Side-chain edits in a minibinder against SarT

The target is SarT, an HTH-type transcriptional regulator from Staphylococcus aureus: MNDLKSKSNIKLMKRVLTTYELRKYLKKYFCLTLDNYLVLAYLDVFKNDEGKYFMRDIISYIGIDQSRIVKSVKELSKKGYLNKCRDPHDSRNVIIVVSVKQHNYIKNLLSEININET

The starting binder is a 92-residue minibinder: MARLLRKLRAAQRALARIAARSGETSDSLARDIDDLMDTIQEIIEEIVEAQDDPDLSAADREALKERMLQLSQALVALHQIRRAYQERRRAQ

Predicted starting complex, target first:
Amino acid sequence: MNDLKSKSNIKLMKRVLTTYELRKYLKKYFCLTLDNYLVLAYLDVFKNDEGKYFMRDIISYIGIDQSRIVKSVKELSKKGYLNKCRDPHDSRNVIIVVSVKQHNYIKNLLSEININET
Amino acid sequence: MARLLRKLRAAQRALARIAARSGETSDSLARDIDDLMDTIQEIIEEIVEAQDDPDLSAADREALKERMLQLSQALVALHQIRRAYQERRRAQ
């Protein structure tokens, strides 16, 4: 009689290992962390005409520690992918600003990453 | 700053040389691609550290951000060239 719990663990282990391989690949070829990738992917998936995103919405959607998203946004800003500013109506709110040029760079990057995954 | 700018210019020239070699299947092209990727990642790390300098002027900070975006796109371009190289090798 097969151990169904053991087969379920193998499937889950393989999914986790795939994520670790993506992390290694991002660092090796693009100088990016997995958290960096998640933020960039959010900006591409939820692209809007204004190019403005609330930090709180990014944090809420991704669902990992706020400090990790804040750190990742700071890193991406230093790398030129996005800019930060404060909401003029509520300075506690951080707004992520992504220009058309920056969106094009993000799109090209994510397209290249996706090709490698398939 | 002057040292970082020299490294940036050298990396841009190296990328142009590699791009001009698109179509090759030589092992030396693969090495040169990987070496330049490593060099660009080192430059990126240096610029990130330079941006932590509290005495950095606003103008220098914006110039470094622009250069960082250029370097990030250079990595994408090199990865595209590397992928095309692998496809040509496989097709032989």

The site on SarT is mostly helical and draws on three stretches of chain. One runs from Y25 to L32 and includes the aromatic pair Y29 and F30. Another runs from S77 to N83, where K78 and K79 lead into a loop at G80 and Y81. The third is a helical face bearing Y105, L109 and E112. The binder meets them with helices 2 and 3. All structures and binding outcomes here are computed predictions, not measurements.

Design 1. M37R, in helix 2, is predicted to be beneficial and becomes the current lead. The methionine rests against target Y29, while the arginine keeps that contact and also reaches target K28. Binder Q41 adds a hydrogen bond to the backbone of target K27. A positive charge is an unlikely partner for lysine, so the gain may owe more to how the long side chain packs.

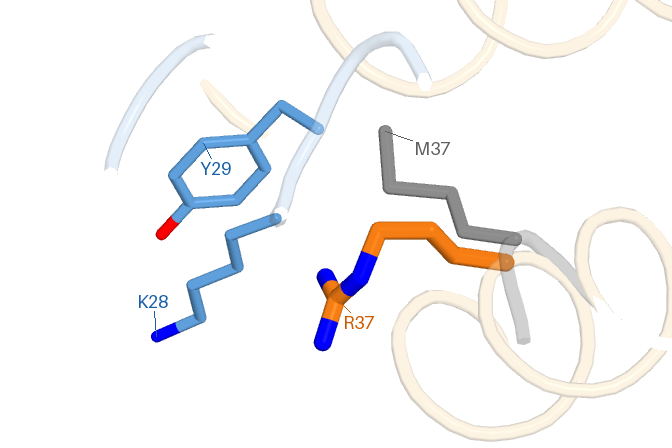
M37R beside target K28 and Y29, with the old side chain in gray, the new one in orange and target residues in blue. Dashes in these pictures mark polar contacts in a single prediction; the text counts only contacts that most of the models share.

Design 2. K65Q, in helix 3, is predicted to be neutral, and the current lead stands. The lysine hydrogen-bonds to target S77, and the glutamine bonds to the backbone of the same residue. Trading one polar contact for another appears to be an even exchange.

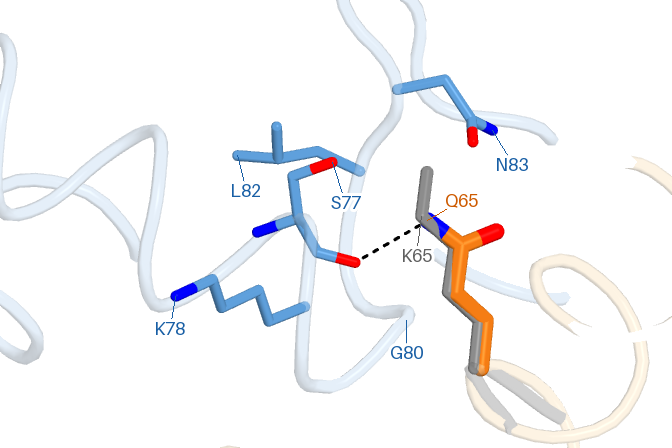
K65Q with target S77, K78, G80, L82 and N83.

Design 3. The prediction for Q80K, further along helix 3, is also neutral, so the edit is not kept. Both side chains lie against target E112, and the lysine adds a hydrogen bond to target N108. One might expect a salt bridge with the glutamate, but none appears in the model.

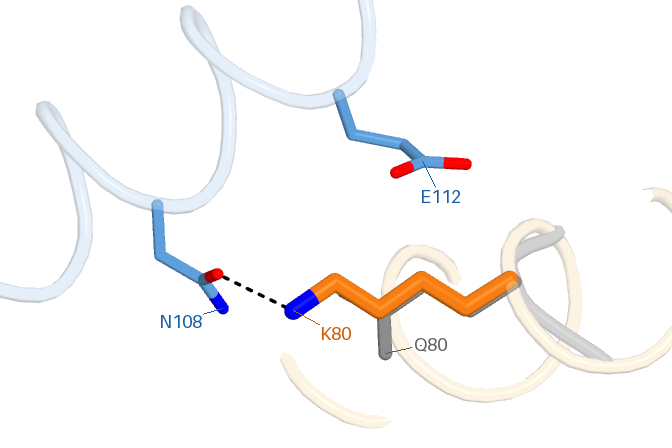
Q80K near target N108 and E112.

Design 4. D52V, in helix 2, is predicted to be deleterious and is dropped. The aspartate forms a salt bridge with target K78, whereas the valine finds no lasting partner on SarT. A short hydrocarbon side chain has nothing to offer the lysine's charged tip, and the lost pairing is the likely cost.

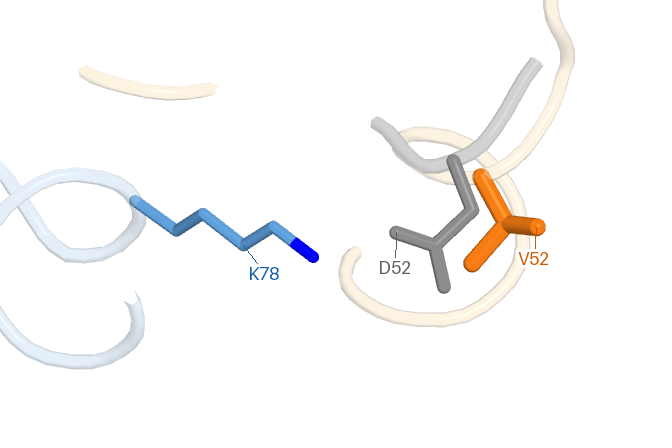
D52V and target K78.

Design 5. H79W, in helix 3, is predicted to be strongly deleterious. The histidine sits among target Y25, Y29 and F30 and hydrogen-bonds to Y25 and E112. Tryptophan keeps the aromatic neighbors and reaches target N116, but gives up the bond to E112. Nearby, binder V76 loses contact with target E112, and binder R83 with target I115, which suggests that the larger ring disturbs the seating of the helix. The histidine stays.

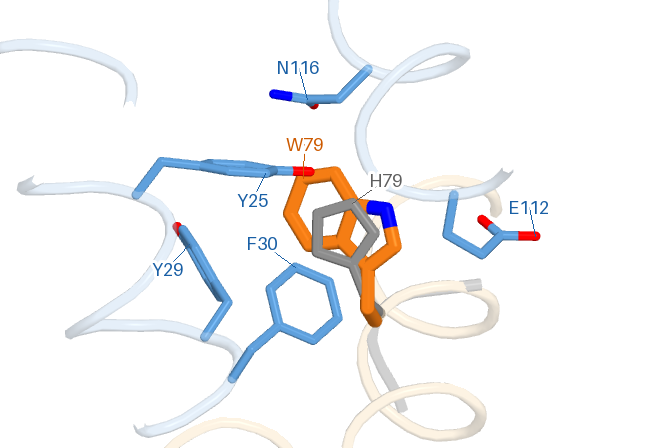
H79W among target Y25, Y29, F30, E112 and N116.

Design 6. V48A in helix 2 and V76I in helix 3 are together predicted to be deleterious, and neither is kept. Binder V48 has no stable contact, while A48 hydrogen-bonds through its backbone to target K78. Binder I76 retains the valine's contacts with target F30, Y105 and L109 but loses E112, as does binder H79. The extra methyl group may crowd this patch, though its effect cannot be separated from that of V48A.

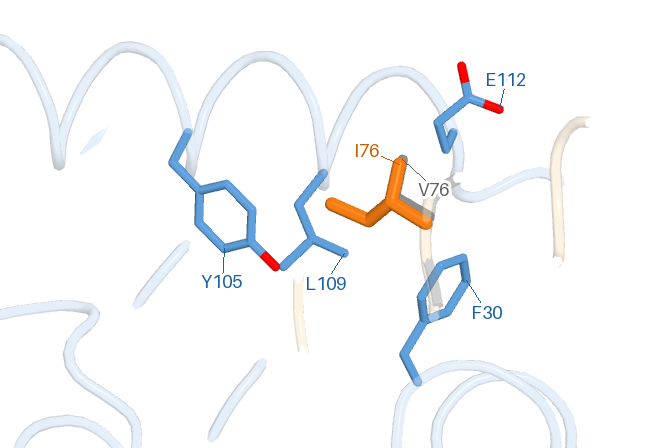
V76I against target F30, Y105, L109 and E112.

Design 7. With K65R, the predicted effect is neutral and the current lead is unchanged. Arginine keeps the lysine's hydrogen bond to target S77, adds bonds to the target backbone at S77 and L82, and touches G80. Meanwhile binder R37 and I44 lose their respective contacts with target K28 and C31. A richer local network need not improve the interface as a whole.

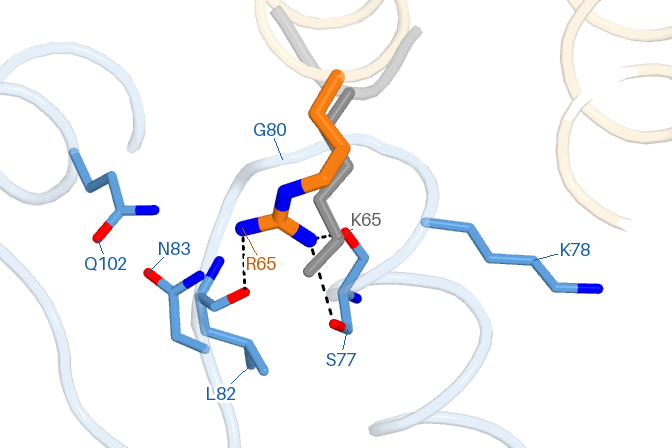
K65R with target S77, G80, L82 and neighboring residues.

Design 8. R37F is predicted to be neutral, so the arginine remains. Phenylalanine lies against target Y29 without reaching K28. Since an uncharged ring does about as well as arginine, the position seems to need neither the charge nor the K28 contact. Methionine also touches Y29, so the contacts do not explain why it fares less well.

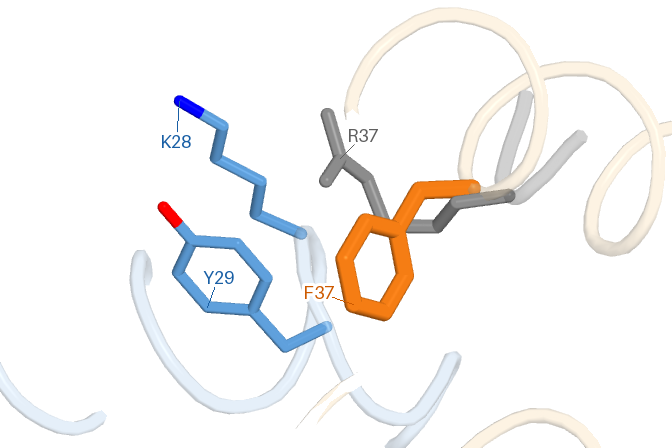
R37F beside target K28 and Y29.

Design 9. S72M, in helix 3, is predicted to be beneficial and joins M37R in the current lead. The serine hydrogen-bonds to target Y81 and, through its backbone, to Y105. Methionine gives up those bonds and extends to target L32, K79 and Y81. Its flexible, nonpolar side chain plausibly fills space between the two target loops that serine cannot reach. Binder M68 and L69 also gain contacts, with target K78 and G80 respectively.

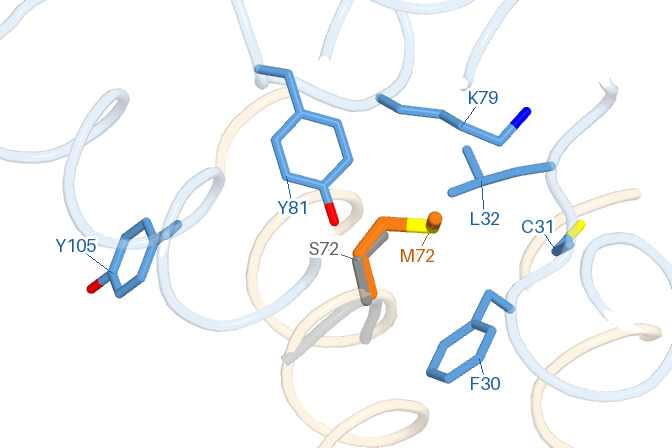
S72M among target F30, C31, L32, K79, Y81 and Y105.

Design 10. H79W, now made alongside M72, is again predicted to be deleterious and is set aside. This time the tryptophan keeps both of the histidine's hydrogen bonds, to target Y25 and E112, so a missing bond cannot account for both results. What recurs is that binder V76 parts from target E112 and binder R83 from target I115. Bulk is the more consistent explanation.

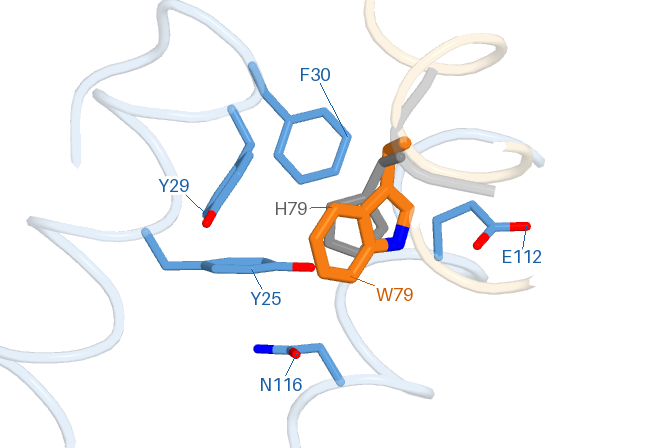
H79W with target Y25, Y29, F30, E112 and N116.

Design 11. K65Q and R82L, both in helix 3, are predicted to be slightly beneficial as a pair, and both enter the current lead. Glutamine keeps the hydrogen bond that the lysine now makes to target N83, adds bonds to the target backbone at S77 and L82, and touches G80. At binder position 82, an arginine with no persistent contact gives way to a leucine lying against target Y29. The neutral result for K65Q alone hints that the leucine helps, but it comes from an earlier lead, so the credit stays with the pair.

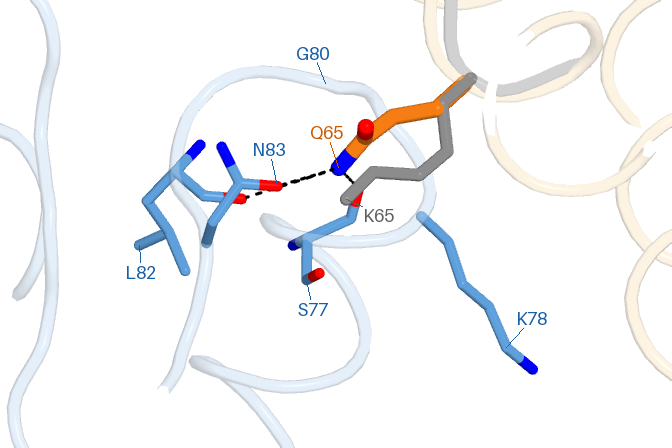
K65Q alongside target S77, K78, G80, L82 and N83.

Design 12. For R83W, late in helix 3, the prediction is neutral, and the arginine is retained. It forms a salt bridge with target E112 and leans on I115, whereas tryptophan lies against E117 and T118 at the target's C-terminus. The new packing may roughly repay the lost charge pair.

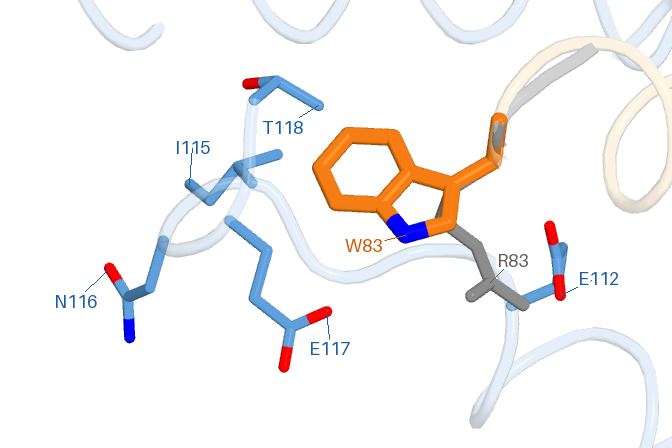
R83W near target E112 and I115 through T118.

Design 13. D52W is predicted to be slightly deleterious and is not carried forward. The salt bridge to target K78 disappears again, although tryptophan, unlike valine, finds another contact in target K74. That may soften the loss, but both replacements point to a preference for the carboxylate.

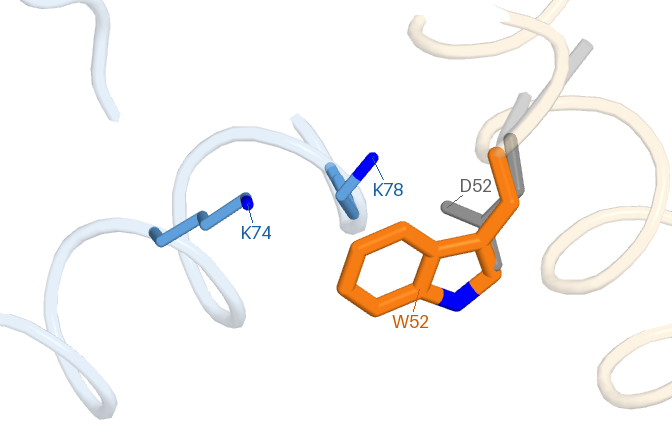
D52W with target K74 and K78.

Design 14. Combining M68A and M72S in helix 3 is predicted to be neutral, so both methionines stay. Alanine keeps contact with target K79 but loses K78. Serine loses target L32 and K79 and hydrogen-bonds to Y81. Given design 9, one might expect a penalty. Binder I44 and V48 now reach target K79 and K78 respectively, so helix 2 may compensate when both side chains shrink, and the value of M72 seems to depend on its neighbors.

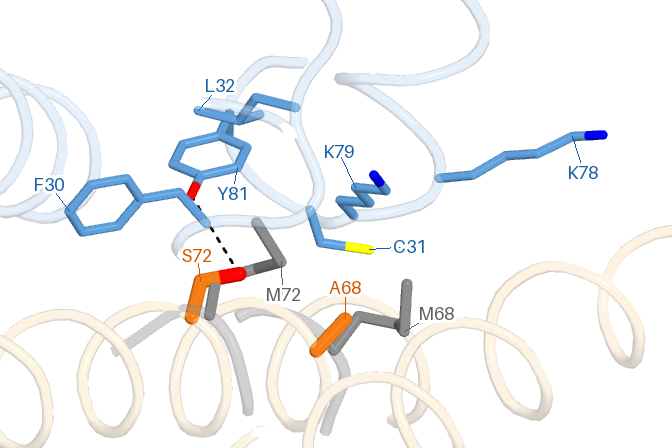
M72S and M68A with target F30, C31, L32, K78, K79 and Y81.

Design 15. The helix 3 pair V76L and L82M is predicted to be slightly deleterious, leaving the current lead in place. Leucine at 76 adds target Y105 and N108 to the valine's contacts, and methionine at 82 touches target Y29 as its predecessor does. In helix 2, binder R37 and I44 lose target K28 and C31. A larger residue at 76 may shift the binder, but either edit could be responsible.

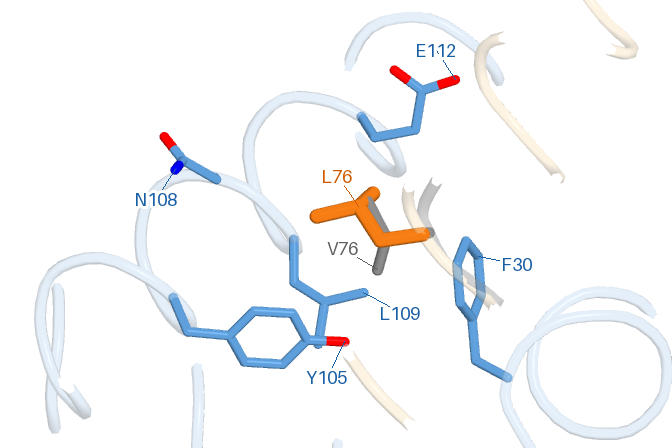
V76L against target F30, Y105, N108, L109 and E112.

Design 16. M72W is predicted to be strongly deleterious and is discarded. The ring keeps target K79 and Y81, exchanges L32 for F30 and C31, and hydrogen-bonds to the K79 backbone. However, binder I44 loses target C31, and binder Q51 loses both its hydrogen bond and its packing with target K78. The rigid indole probably wedges into a space that methionine can adapt to, displacing part of helix 2.

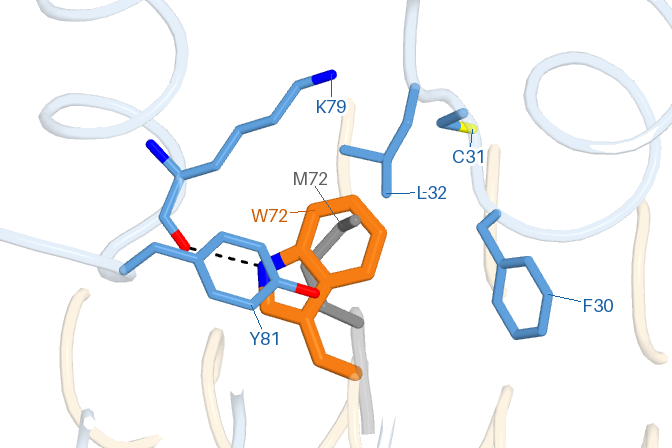
M72W among target F30, C31, L32, K79 and Y81.

Design 17. H79S comes out neutral in the prediction, and the current lead keeps its histidine. Serine loses target Y25 and Y29 but still touches F30 and hydrogen-bonds to E112, with a further bond to N116. Despite its aromatic surroundings, the position apparently needs no ring, and a small polar group serves about as well.

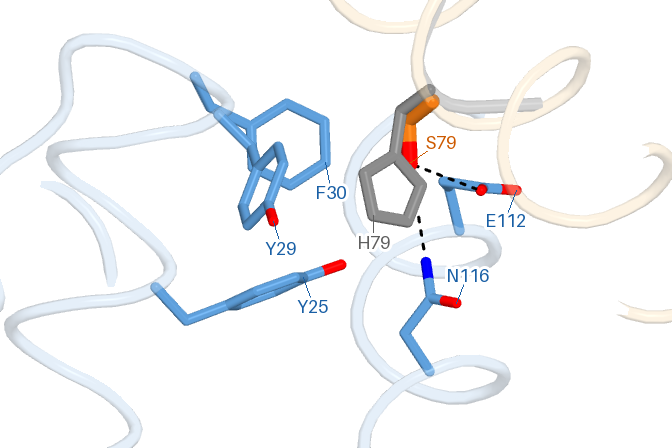
H79S with target Y25, Y29, F30, E112 and N116.

Design 18. L69W, in helix 3, is predicted to be strongly deleterious, so the leucine stays. Leucine nestles against target G80, Y81 and Y105, close enough for its backbone to hydrogen-bond with that of target K79. Tryptophan keeps the packing partners and adds target Q102, but the backbone bond is lost, as are contacts from binder Q65, M68 and M72. The large ring likely holds the helix away from the loop.

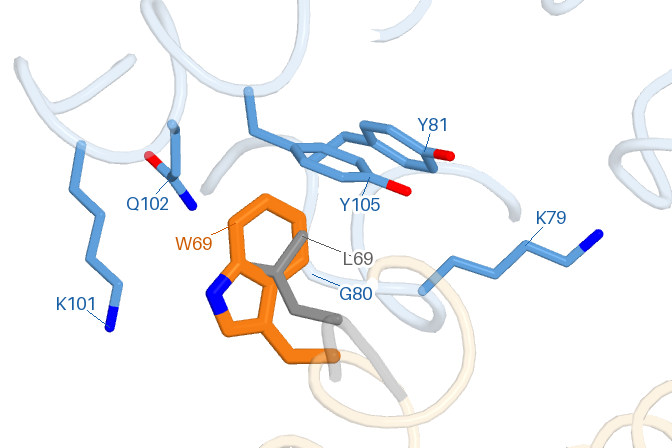
L69W beside target K79, G80, Y81, K101, Q102 and Y105.

Design 19. L69H is predicted to be deleterious as well and is not adopted. Histidine touches only target Y105, giving up G80, Y81 and the backbone bond to K79. A flat, polar ring seems a poor substitute for leucine's branched hydrocarbon against this loop.

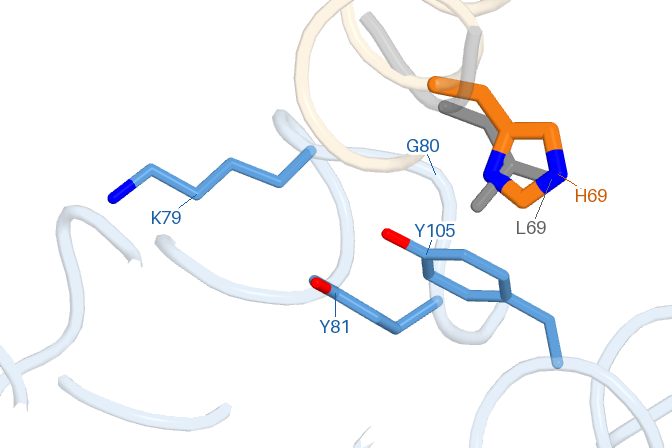
L69H beside target K79, G80, Y81 and Y105.

The best of the series is design 11, which carries M37R, K65Q, S72M and R82L. It is predicted to be far better than the start, and its interface is modelled with confidence. Its sequence is: MARLLRKLRAAQRALARIAARSGETSDSLARDIDDLRDTIQEIIEEIVEAQDDPDLSAADREALQERMLQLMQALVALHQILRAYQERRRAQ

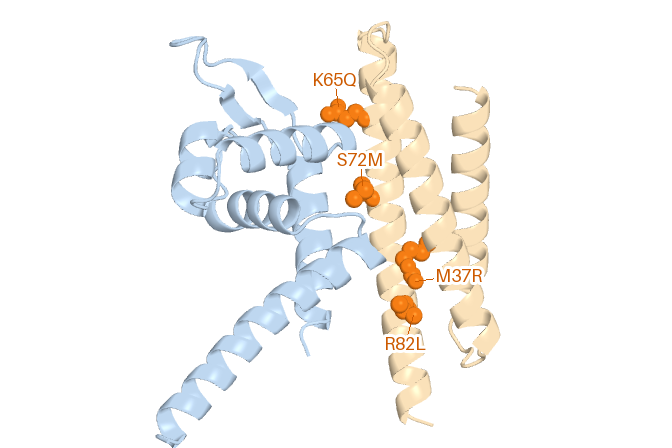
The final complex, with SarT in pale blue, the binder in pale orange and the side chains that differ from the start as orange spheres.

Against SarT, the predictions favor a helix 3 face of moderately sized nonpolar side chains. Binder position 69 prefers leucine against target G80, Y81 and Y105. Methionine at 72 suits the space between target L32, K79 and Y81, although serine does about as well when paired with alanine at 68. Valine is the safest choice at 76, over target F30 and L109, with the caveat that its larger replacements appear only alongside other edits. Position 79 takes a modest polar residue, histidine or serine, that can hydrogen-bond to target E112.

Around that core, the predictions favor aspartate at binder position 52 to pair with target K78, and arginine or phenylalanine at 37 against target Y29. Glutamine at 65 together with leucine at 82 adds a little, while single edits at 65, 80 and 83 make no clear difference. The things to avoid are removing the acid at 52, placing histidine at 69 and, above all, putting tryptophan at 69, 72 or 79, where it touches more of the target yet is predicted to weaken binding.